# Mutating a minibinder against fungal LAMTOR5

The target is late endosomal/lysosomal adaptor and MAPK and MTOR activator 5 (LAMTOR5), from the fungal order Diversisporales. The binder is a 66-residue miniprotein.

Target sequence, possibly one domain of the full protein: MFSGKNKRSVMGRQRRTLGFTQRMETAVISVLESLIKTDGVKGVLIADEHGLCLGALGKANPNCSGIIREIATHAKSLNDDSNSQQLLTIKIEANNSTILIRNDGNKTLAVFK

Starting binder: MSKEEIIKIIIDKGVKKLPEGEKKLFEKYFEELLKKLFPDEDRFIIIIEFKNKIIKLDIPADKKNN

Backbone model:
């Protein structure tokens, strides 16, 4: 019955299945999806340098992207160095809300907690 | 360096150098923006971190001054 030479497909050789989804559009969404799954994060939003929403998940209203960008711009005016390359981090605490904003000169990320 | 020393440095370097009228306008605009995000909140503590300094603003509740 067994000839001892029966060949089976080798499942351990399919290394090319990695990286099927490497389109640039999915990179932004993937980052937001990772952030929204972080414990304590209720919403995430990212805006471009003009305040246009590039993406929003959870309890982050896309219509707030302009306000988020403006908060970052207003805070940046307190830096007397005026170099545009500096990373800026803003933590805003209120009684029932916390938002973390990071800006790298081009994009603004907001994390609602 | 203690937390109180850090807070004093922030006030002295970030806010203290502004003329009082410009400081009020600066903080008022922050409050306007934050009220658009959080219309039900009435007090905000803002910590702004640059590479070499940290600025803290405490925007008190909008209240009635008689």
């Amino acid at each position: 019955m067994f000839s001892g030479k029966n060949k089976r497909s080798v499942m351990g050789r399919q290394r090319r299945t990695l990286g099927f989804t490497q389109r640039m559009e999915t990179a932004v969404i993937s980052v937001l999806e990772s952030l929204i799954k972080t414990d304590g994060v209720k919403g995430v939003l990212i805006a471009d340098e003009h305040g246009l929403c590039l993406g929003a998940l959870g309890k982050a209203n896309p219509n707030c992207s302009g306000i988020i960008r403006e908060i970052a711009t207003h805070a940046k005016s307190l830096n007397d160095d005026s170099n545009s390359q500096q990373l800026l981090t803003i933590k805003i605490e209120a009684n029932n809300s916390t938002i973390l904003i990071r800006n790298d000169g081009n994009k603004t990320l907001a994390v609602f907690k | 360096m203690s937390k109180e020393e850090i807070i004093k440095i922030i006030i002295d370097k970030g806010v203290k150098k502004l003329p009082e009228g410009e400081k009020k306008l600066f903080e008022k605009y922050f409050e306007e923006l934050l009220k658009k995000l959080f219309p039900d909140e009435d007090r905000f503590i803002i910590i702004i971190e640059f590479k070499n300094k940290i600025i803290k603003l405490d925007i008190p509740a909008d209240k009635k001054n008689n």

The site comprises a target helix running from about Cys64 to Leu78, a strand from Leu88 to Glu93, and the loops that follow each. The binder's second helix lies against the target helix, while its first strand pairs with the target strand through backbone hydrogen bonds.

All structures and outcomes here come from computational prediction, and none has been measured. Each trial mutates the best design so far, called the current lead, and is compared with it.

Trial 1. With F26Y and F38L, it seems from the modelling that the variant binds more strongly than the starting design. In the binder's second helix, Tyr26 keeps the old phenylalanine's packing on target His74 and Leu78, and trades a backbone hydrogen bond to His74 for a hydrogen bond to Ser77. In the following loop, Phe38 touched target Ser97, Ile99 and Phe112, whereas the smaller Leu38 touches only Ile99. A hydroxyl plausibly suits the polar serine, but this trial cannot divide the credit. Both mutations are carried forward.

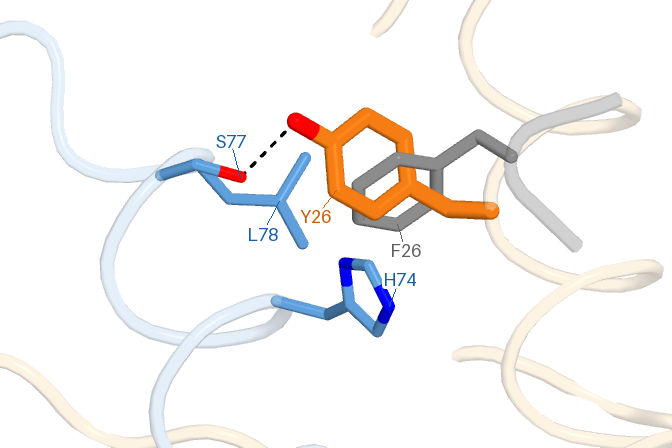
F26Y beside target His74, Ser77 and Leu78, with the old side chain in gray, the new one in orange and the target's residues in blue. In every panel, a dashed line is a polar contact in that particular model; the text goes by what most predictions agree on, which may be fewer bonds.

Trial 2. Once L34K and I48E are introduced, the design is predicted to become a far weaker binder. Helix residue Leu34 rested on target Ile92, and strand residue Ile48 on Ala75 and Ile90. The variant cannot be placed reliably on the target. Burying charges among these nonpolar groups is probably costly, though either mutation could be responsible. Both are dropped.

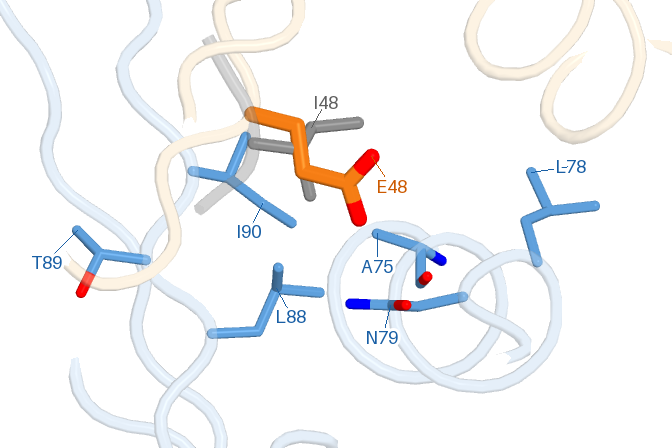
I48E with target Ala75, Leu88, Ile90 and their neighbours.

Trial 3. K53Y gives a predicted gain in affinity. In a binder loop, Lys53 formed a salt bridge with target Asp80 and hydrogen-bonded to the backbone of Leu78. Tyr53 instead hydrogen-bonds to Asn79 and the backbone of Asp80. Nearby, binder Glu22 settles against Leu78, and Tyr26 now packs on Ser77 in place of its hydrogen bond. Exposed salt bridges are often worth little, so a rigid ring with a polar tip may fit this loop better. K53Y joins the current lead.

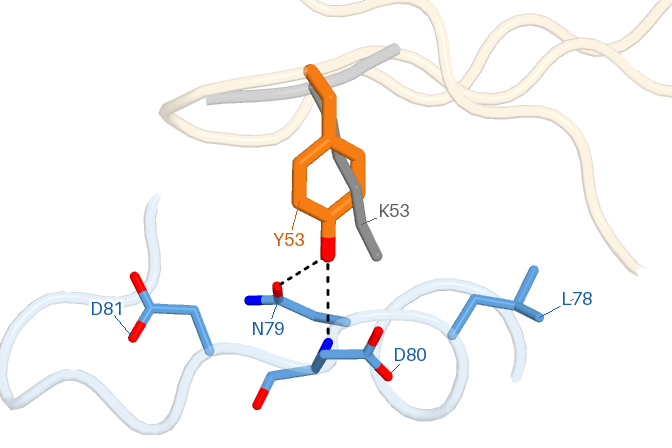
K53Y beside target Leu78, Asn79, Asp80 and Asp81.

Trial 4. The binder bearing V15A and Y29I is expected to engage the target about as tightly as the current lead. Loop position 15 makes no lasting contact as valine or alanine. On the helix, Ile29 leans on target His74 as Tyr29 did, suggesting that this contact needs no aromatic ring. Neither mutation is kept.

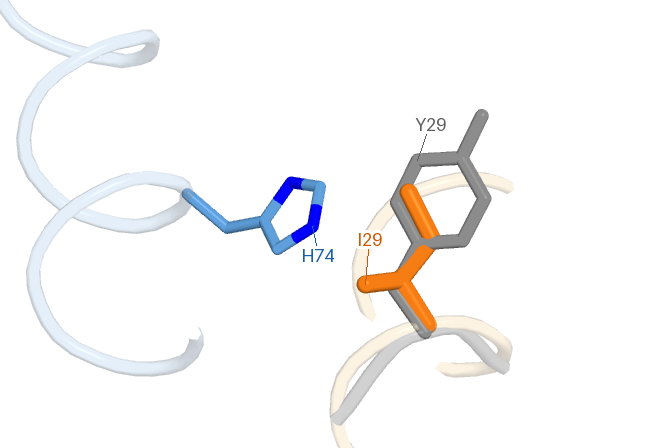
Y29I next to target His74.

Trial 5. The calculations indicate that L37I with E49F is roughly neutral toward complex formation. Helix residue Leu37 reaches target Cys64, Ile68, Ile99 and Phe112. Isoleucine, which branches closer to the backbone, keeps Cys64 and Ile68 and picks up Ile67, but loses Ile99 and Phe112. On the binder strand, Phe49 retains the backbone pairing with target Thr89 and adds side-chain packing there, with no evident net benefit. The current lead stands.

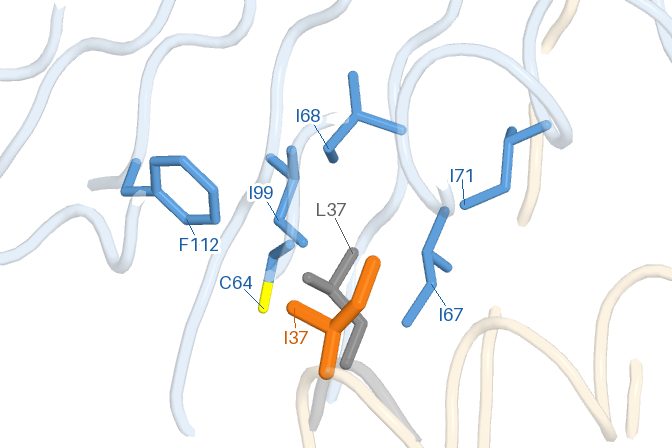
L37I among target Cys64, Ile67, Ile68, Ile99 and Phe112.

Trial 6. On its own, Y29I seems in the model to bind about as strongly as the current lead. The contact with target His74 again survives the exchange of ring for branched chain. This also makes it unlikely that V15A masked a sizeable effect in trial 4. Tyr29 stays.

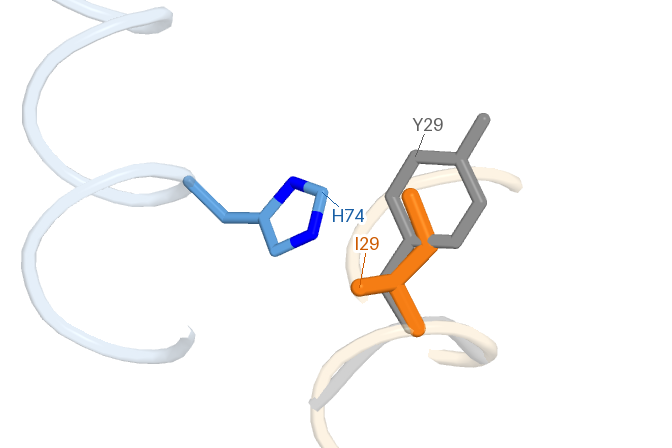
Y29I and target His74.

Trial 7. Once I47L is introduced, the binder is predicted to be neither tighter nor weaker. This strand position pairs with target Lys91 through the backbone. Leucine preserves that pairing and also rests against the lysine, but the extra touch apparently adds little. Ile47 is retained.

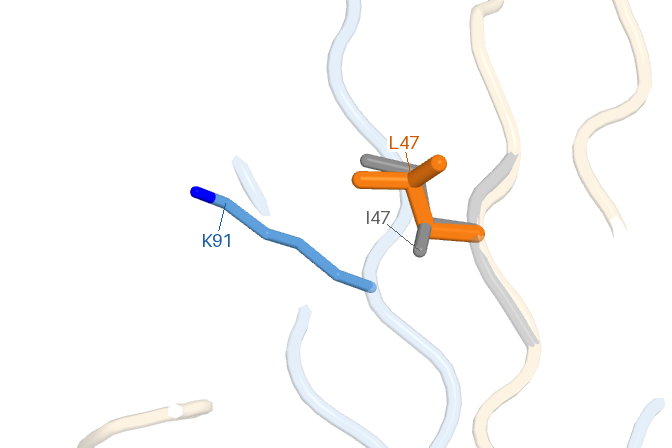
I47L alongside target Lys91.

Trial 8. Combining K17I and L37I leaves predicted affinity about level. Loop position 17 has no persistent target contact with either residue. Ile37 again exchanges target Ile99 and Phe112 for Ile67, and binder Met1 gains a contact with Lys91. The hydrophobic patch around position 37 appears to accept either isomer. Neither mutation is adopted.

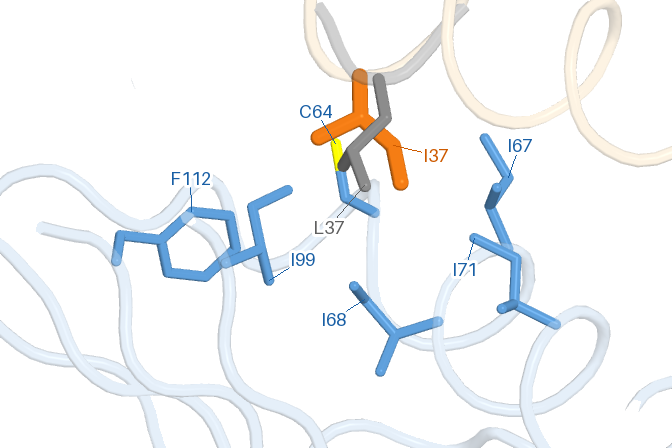
L37I with target Cys64, Ile67, Ile68, Ile99 and Phe112.

Trial 9. The binder bearing F50K is computed to engage the target about as tightly as the current lead. Loop residue Phe50 lay against target Leu78, Asn79 and Leu88. Lysine still packs on Leu88 and hydrogen-bonds to the backbone of Ala75, Lys76 and Leu78, where carbonyls at the helix end can welcome a positive charge. Elsewhere, binder Lys16, Leu18 and Glu22 gain contacts with Asn79, while Lys16 and Tyr53 lose their bonds to Asp80. The exchanges may simply balance, and Phe50 stays.

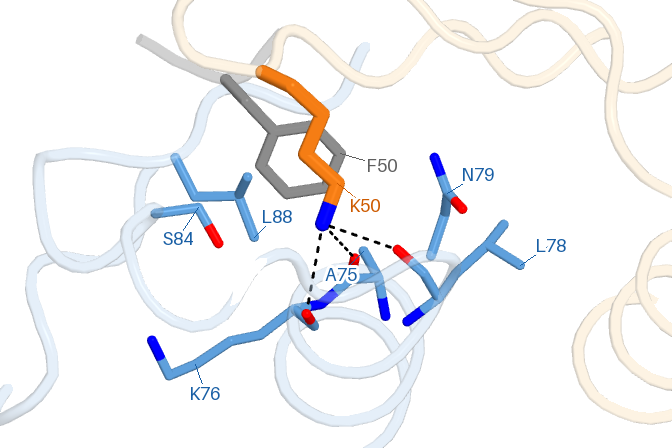
F50K near target Ala75, Lys76, Leu78, Asn79 and Leu88.

Trial 10. According to the calculations, Y26F with Y53K strongly disfavors complex formation. These reversions leave F38L as the only change from the start. Phe26 still packs on target His74 and Leu78 but loses Ser77. Lys53 only grazes Leu78 and Asn79, and the tyrosine's hydrogen bonds are gone. Binder Leu18 and Glu22 also leave Leu78, and Lys16 loses its salt bridge to Asp80. The drop is larger than the gain in trial 3, hinting that Tyr26 contributes alongside Tyr53. Both tyrosines remain.

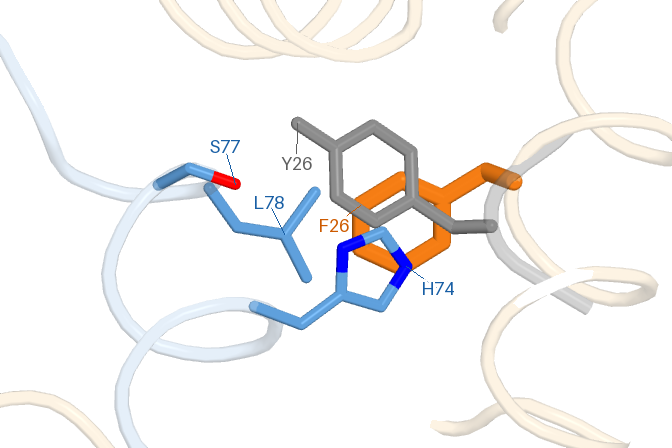
Y26F beside target His74, Ser77 and Leu78.

Trial 11. It seems that the K36R variant has much the same predicted binding strength as the current lead. Both residues reach from the binder helix to target Ile67. That contact probably uses the hydrocarbon stretch they share, making the type of charged tip unimportant. Lys36 is kept.

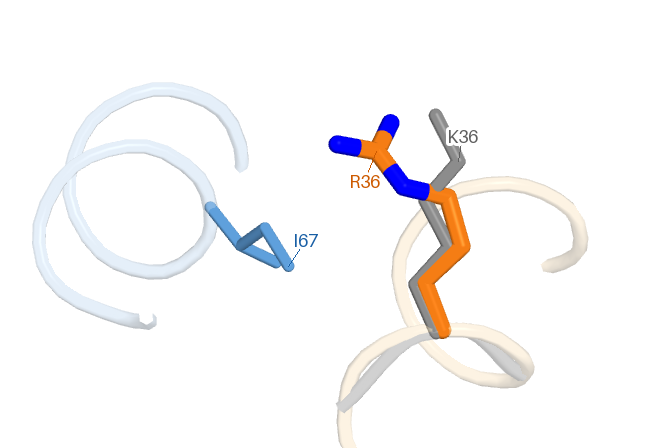
K36R against target Ile67.

Trial 12. With E41S in place, the design is expected to become neither a tighter nor a weaker binder. Loop residue Glu41 packed along target Ala94 to Asn96 and hydrogen-bonded to Ser97 and the backbone of Asn95 to Ser97. The short serine merely brushes Ala94 and Asn95. However, the backbones of binder Asp42 and Arg43 now hydrogen-bond to Asn95, which may compensate. The mutation is not carried forward.

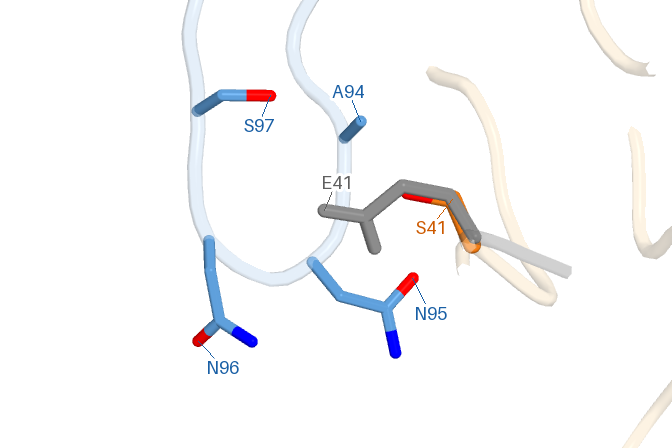
E41S at the target loop from Ala94 to Ser97.

Trial 13. E22V comes out at parity in predicted affinity. Helix residue Glu22 rested on target Leu78, which the shorter valine hardly reaches, and binder Tyr26 switches from packing on Ser77 to hydrogen bonding with it. The contact from position 22 thus looks dispensable. The current lead is unchanged.

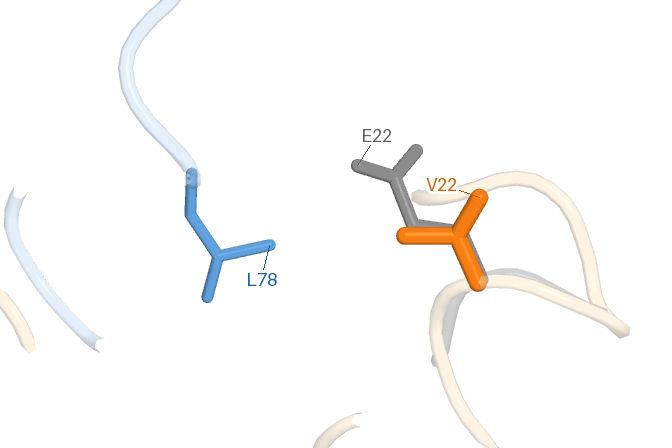
E22V near target Leu78.

Trial 14. The binder bearing I45F is modelled as engaging the target about as tightly as the current lead. This strand position pairs with target Glu93 through its backbone. Phenylalanine, also comfortable in strands, holds that pairing and finds no further contact. Ile45 stays.

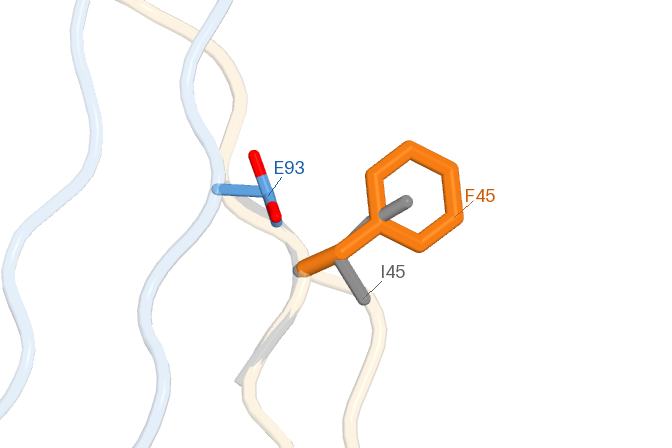
I45F opposite target Glu93.

Trial 15. The calculations indicate that I45D with I46D greatly disfavors complex formation. Binder Ile45 paired with target Glu93, while Ile46 only skimmed Ile90, Lys91 and Ile92. No dependable bound arrangement emerges for the variant. Aspartate is a poor strand former, so an adjacent pair may disrupt the pairing strand or the binder's own fold, and repulsion from Glu93 could add to the cost. Both are discarded.

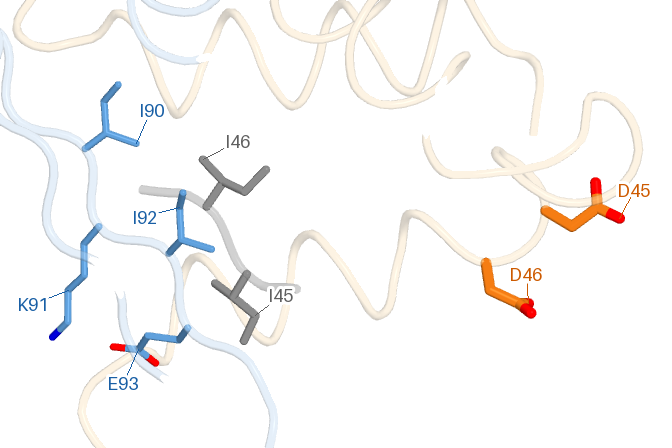
I45D and I46D, laid onto the earlier design's pose, beside target Ile90 to Glu93.

Trial 16. With E41I and I45V, the variant seems in the predictions to bind less strongly than the current lead. Val45 maintains the backbone pairing with target Glu93. Ile41 packs on Ala94 and Asn95 but cannot reproduce the glutamate's hydrogen bonds, and the substitute backbone bonds seen with serine do not appear. A nonpolar group facing this polar loop is the likelier cause, though neither mutation is tested alone. Neither is kept.

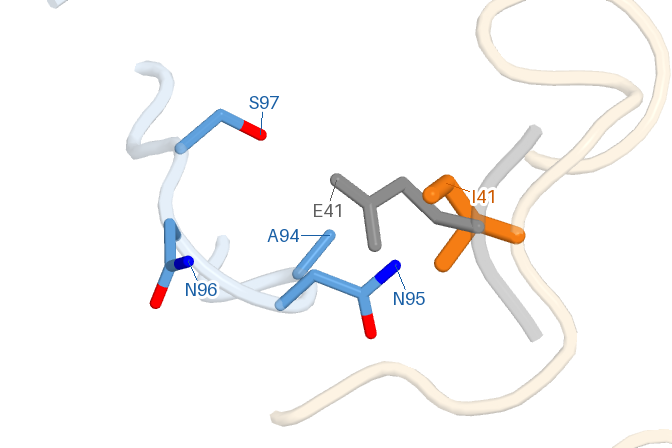
E41I facing target Ala94, Asn95, Asn96 and Ser97.

Trial 17. Introducing I47E is predicted to make the binder neither tighter nor weaker. Glu47 keeps the backbone pairing with target Lys91 but forms no salt bridge to it. Together with trial 7, this suggests that the backbone does the work here, and that the strand can tolerate a charge at this position. Ile47 remains.

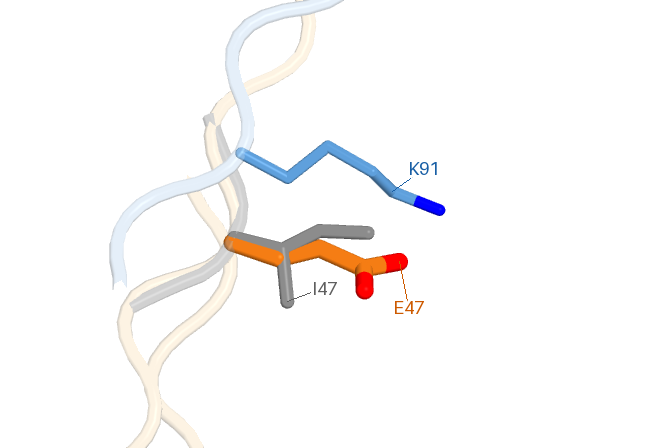
I47E alongside target Lys91.

Trial 18. E41D with Y53K brings a predicted loss of affinity. The shorter Asp41 still hydrogen-bonds to target Asn95 and Asn96 but no longer reaches Ser97, and binder Asp42 and Arg43 again bond to Asn95 through their backbones. Lys53 regains the salt bridge with target Asp80 at the expense of the tyrosine's hydrogen bonds. Given trial 3, losing Tyr53 could be explanation enough, so the effect of Asp41 remains uncertain. Both mutations are dropped.

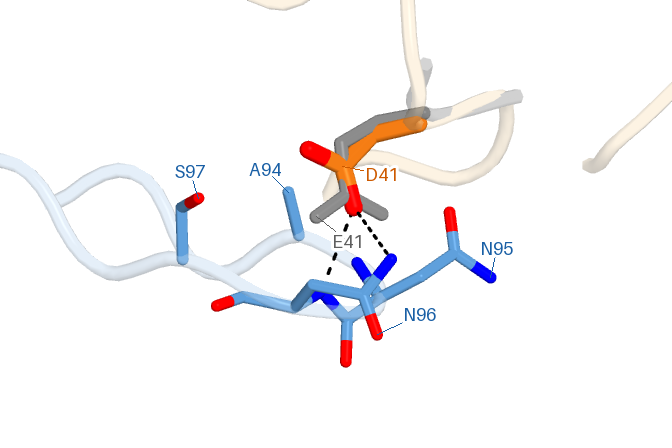
E41D at the target loop from Ala94 to Ser97.

The best design overall is the one from trial 3, carrying F26Y, F38L and K53Y. Its interface is modelled with confidence, and its predicted binding is far stronger than that of the starting design.

Final binder: MSKEEIIKIIIDKGVKKLPEGEKKLYEKYFEELLKKLLPDEDRFIIIIEFKNYIIKLDIPADKKNN

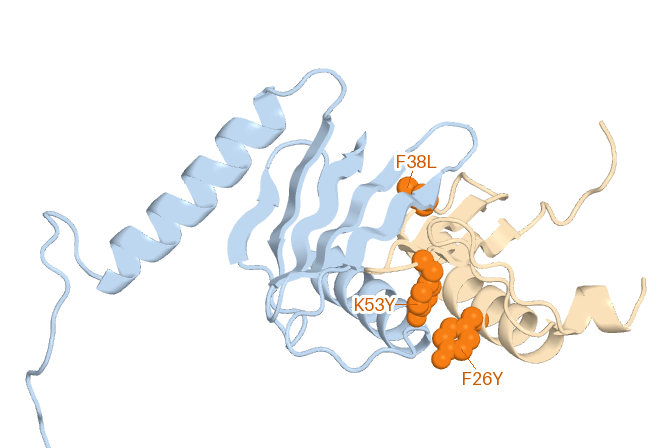
The final complex, with the target in pale blue, the binder in pale orange and the side chains that differ from the start as orange spheres.

For this target, the predictions favor a nonpolar centre bordered by hydrogen bonds. Binder Phe30, Leu33, Leu34, Leu37, Leu38 and Ile48 cover the hydrophobic surface that includes target Ile67, Ile68, Ile71, Ala75, Ile90, Ile92 and Ile99, although Phe30 and Leu33 are never varied. Binder positions 45, 47 and 49 pair with target Glu93, Lys91 and Thr89, and appear to need an intact strand more than any particular side chain.

Around target Ser77 to Asp80, the predictions favor tyrosine at binder position 53 and, less directly, at 26. Position 50 accepts either a packing ring or a lysine that reaches the helix end. At position 41, facing target Ala94 to Ser97, a polar residue such as glutamate or serine looks safest. Positions 22, 29 and 36 tolerate the substitutions tried, and extra hydrophobic contacts along the strand bring no clear predicted gain.

The changes to avoid are charges at binder positions 34 and 48 together, paired aspartates at 45 and 46, a return to lysine at 53 and, more tentatively, a hydrophobic side chain at 41.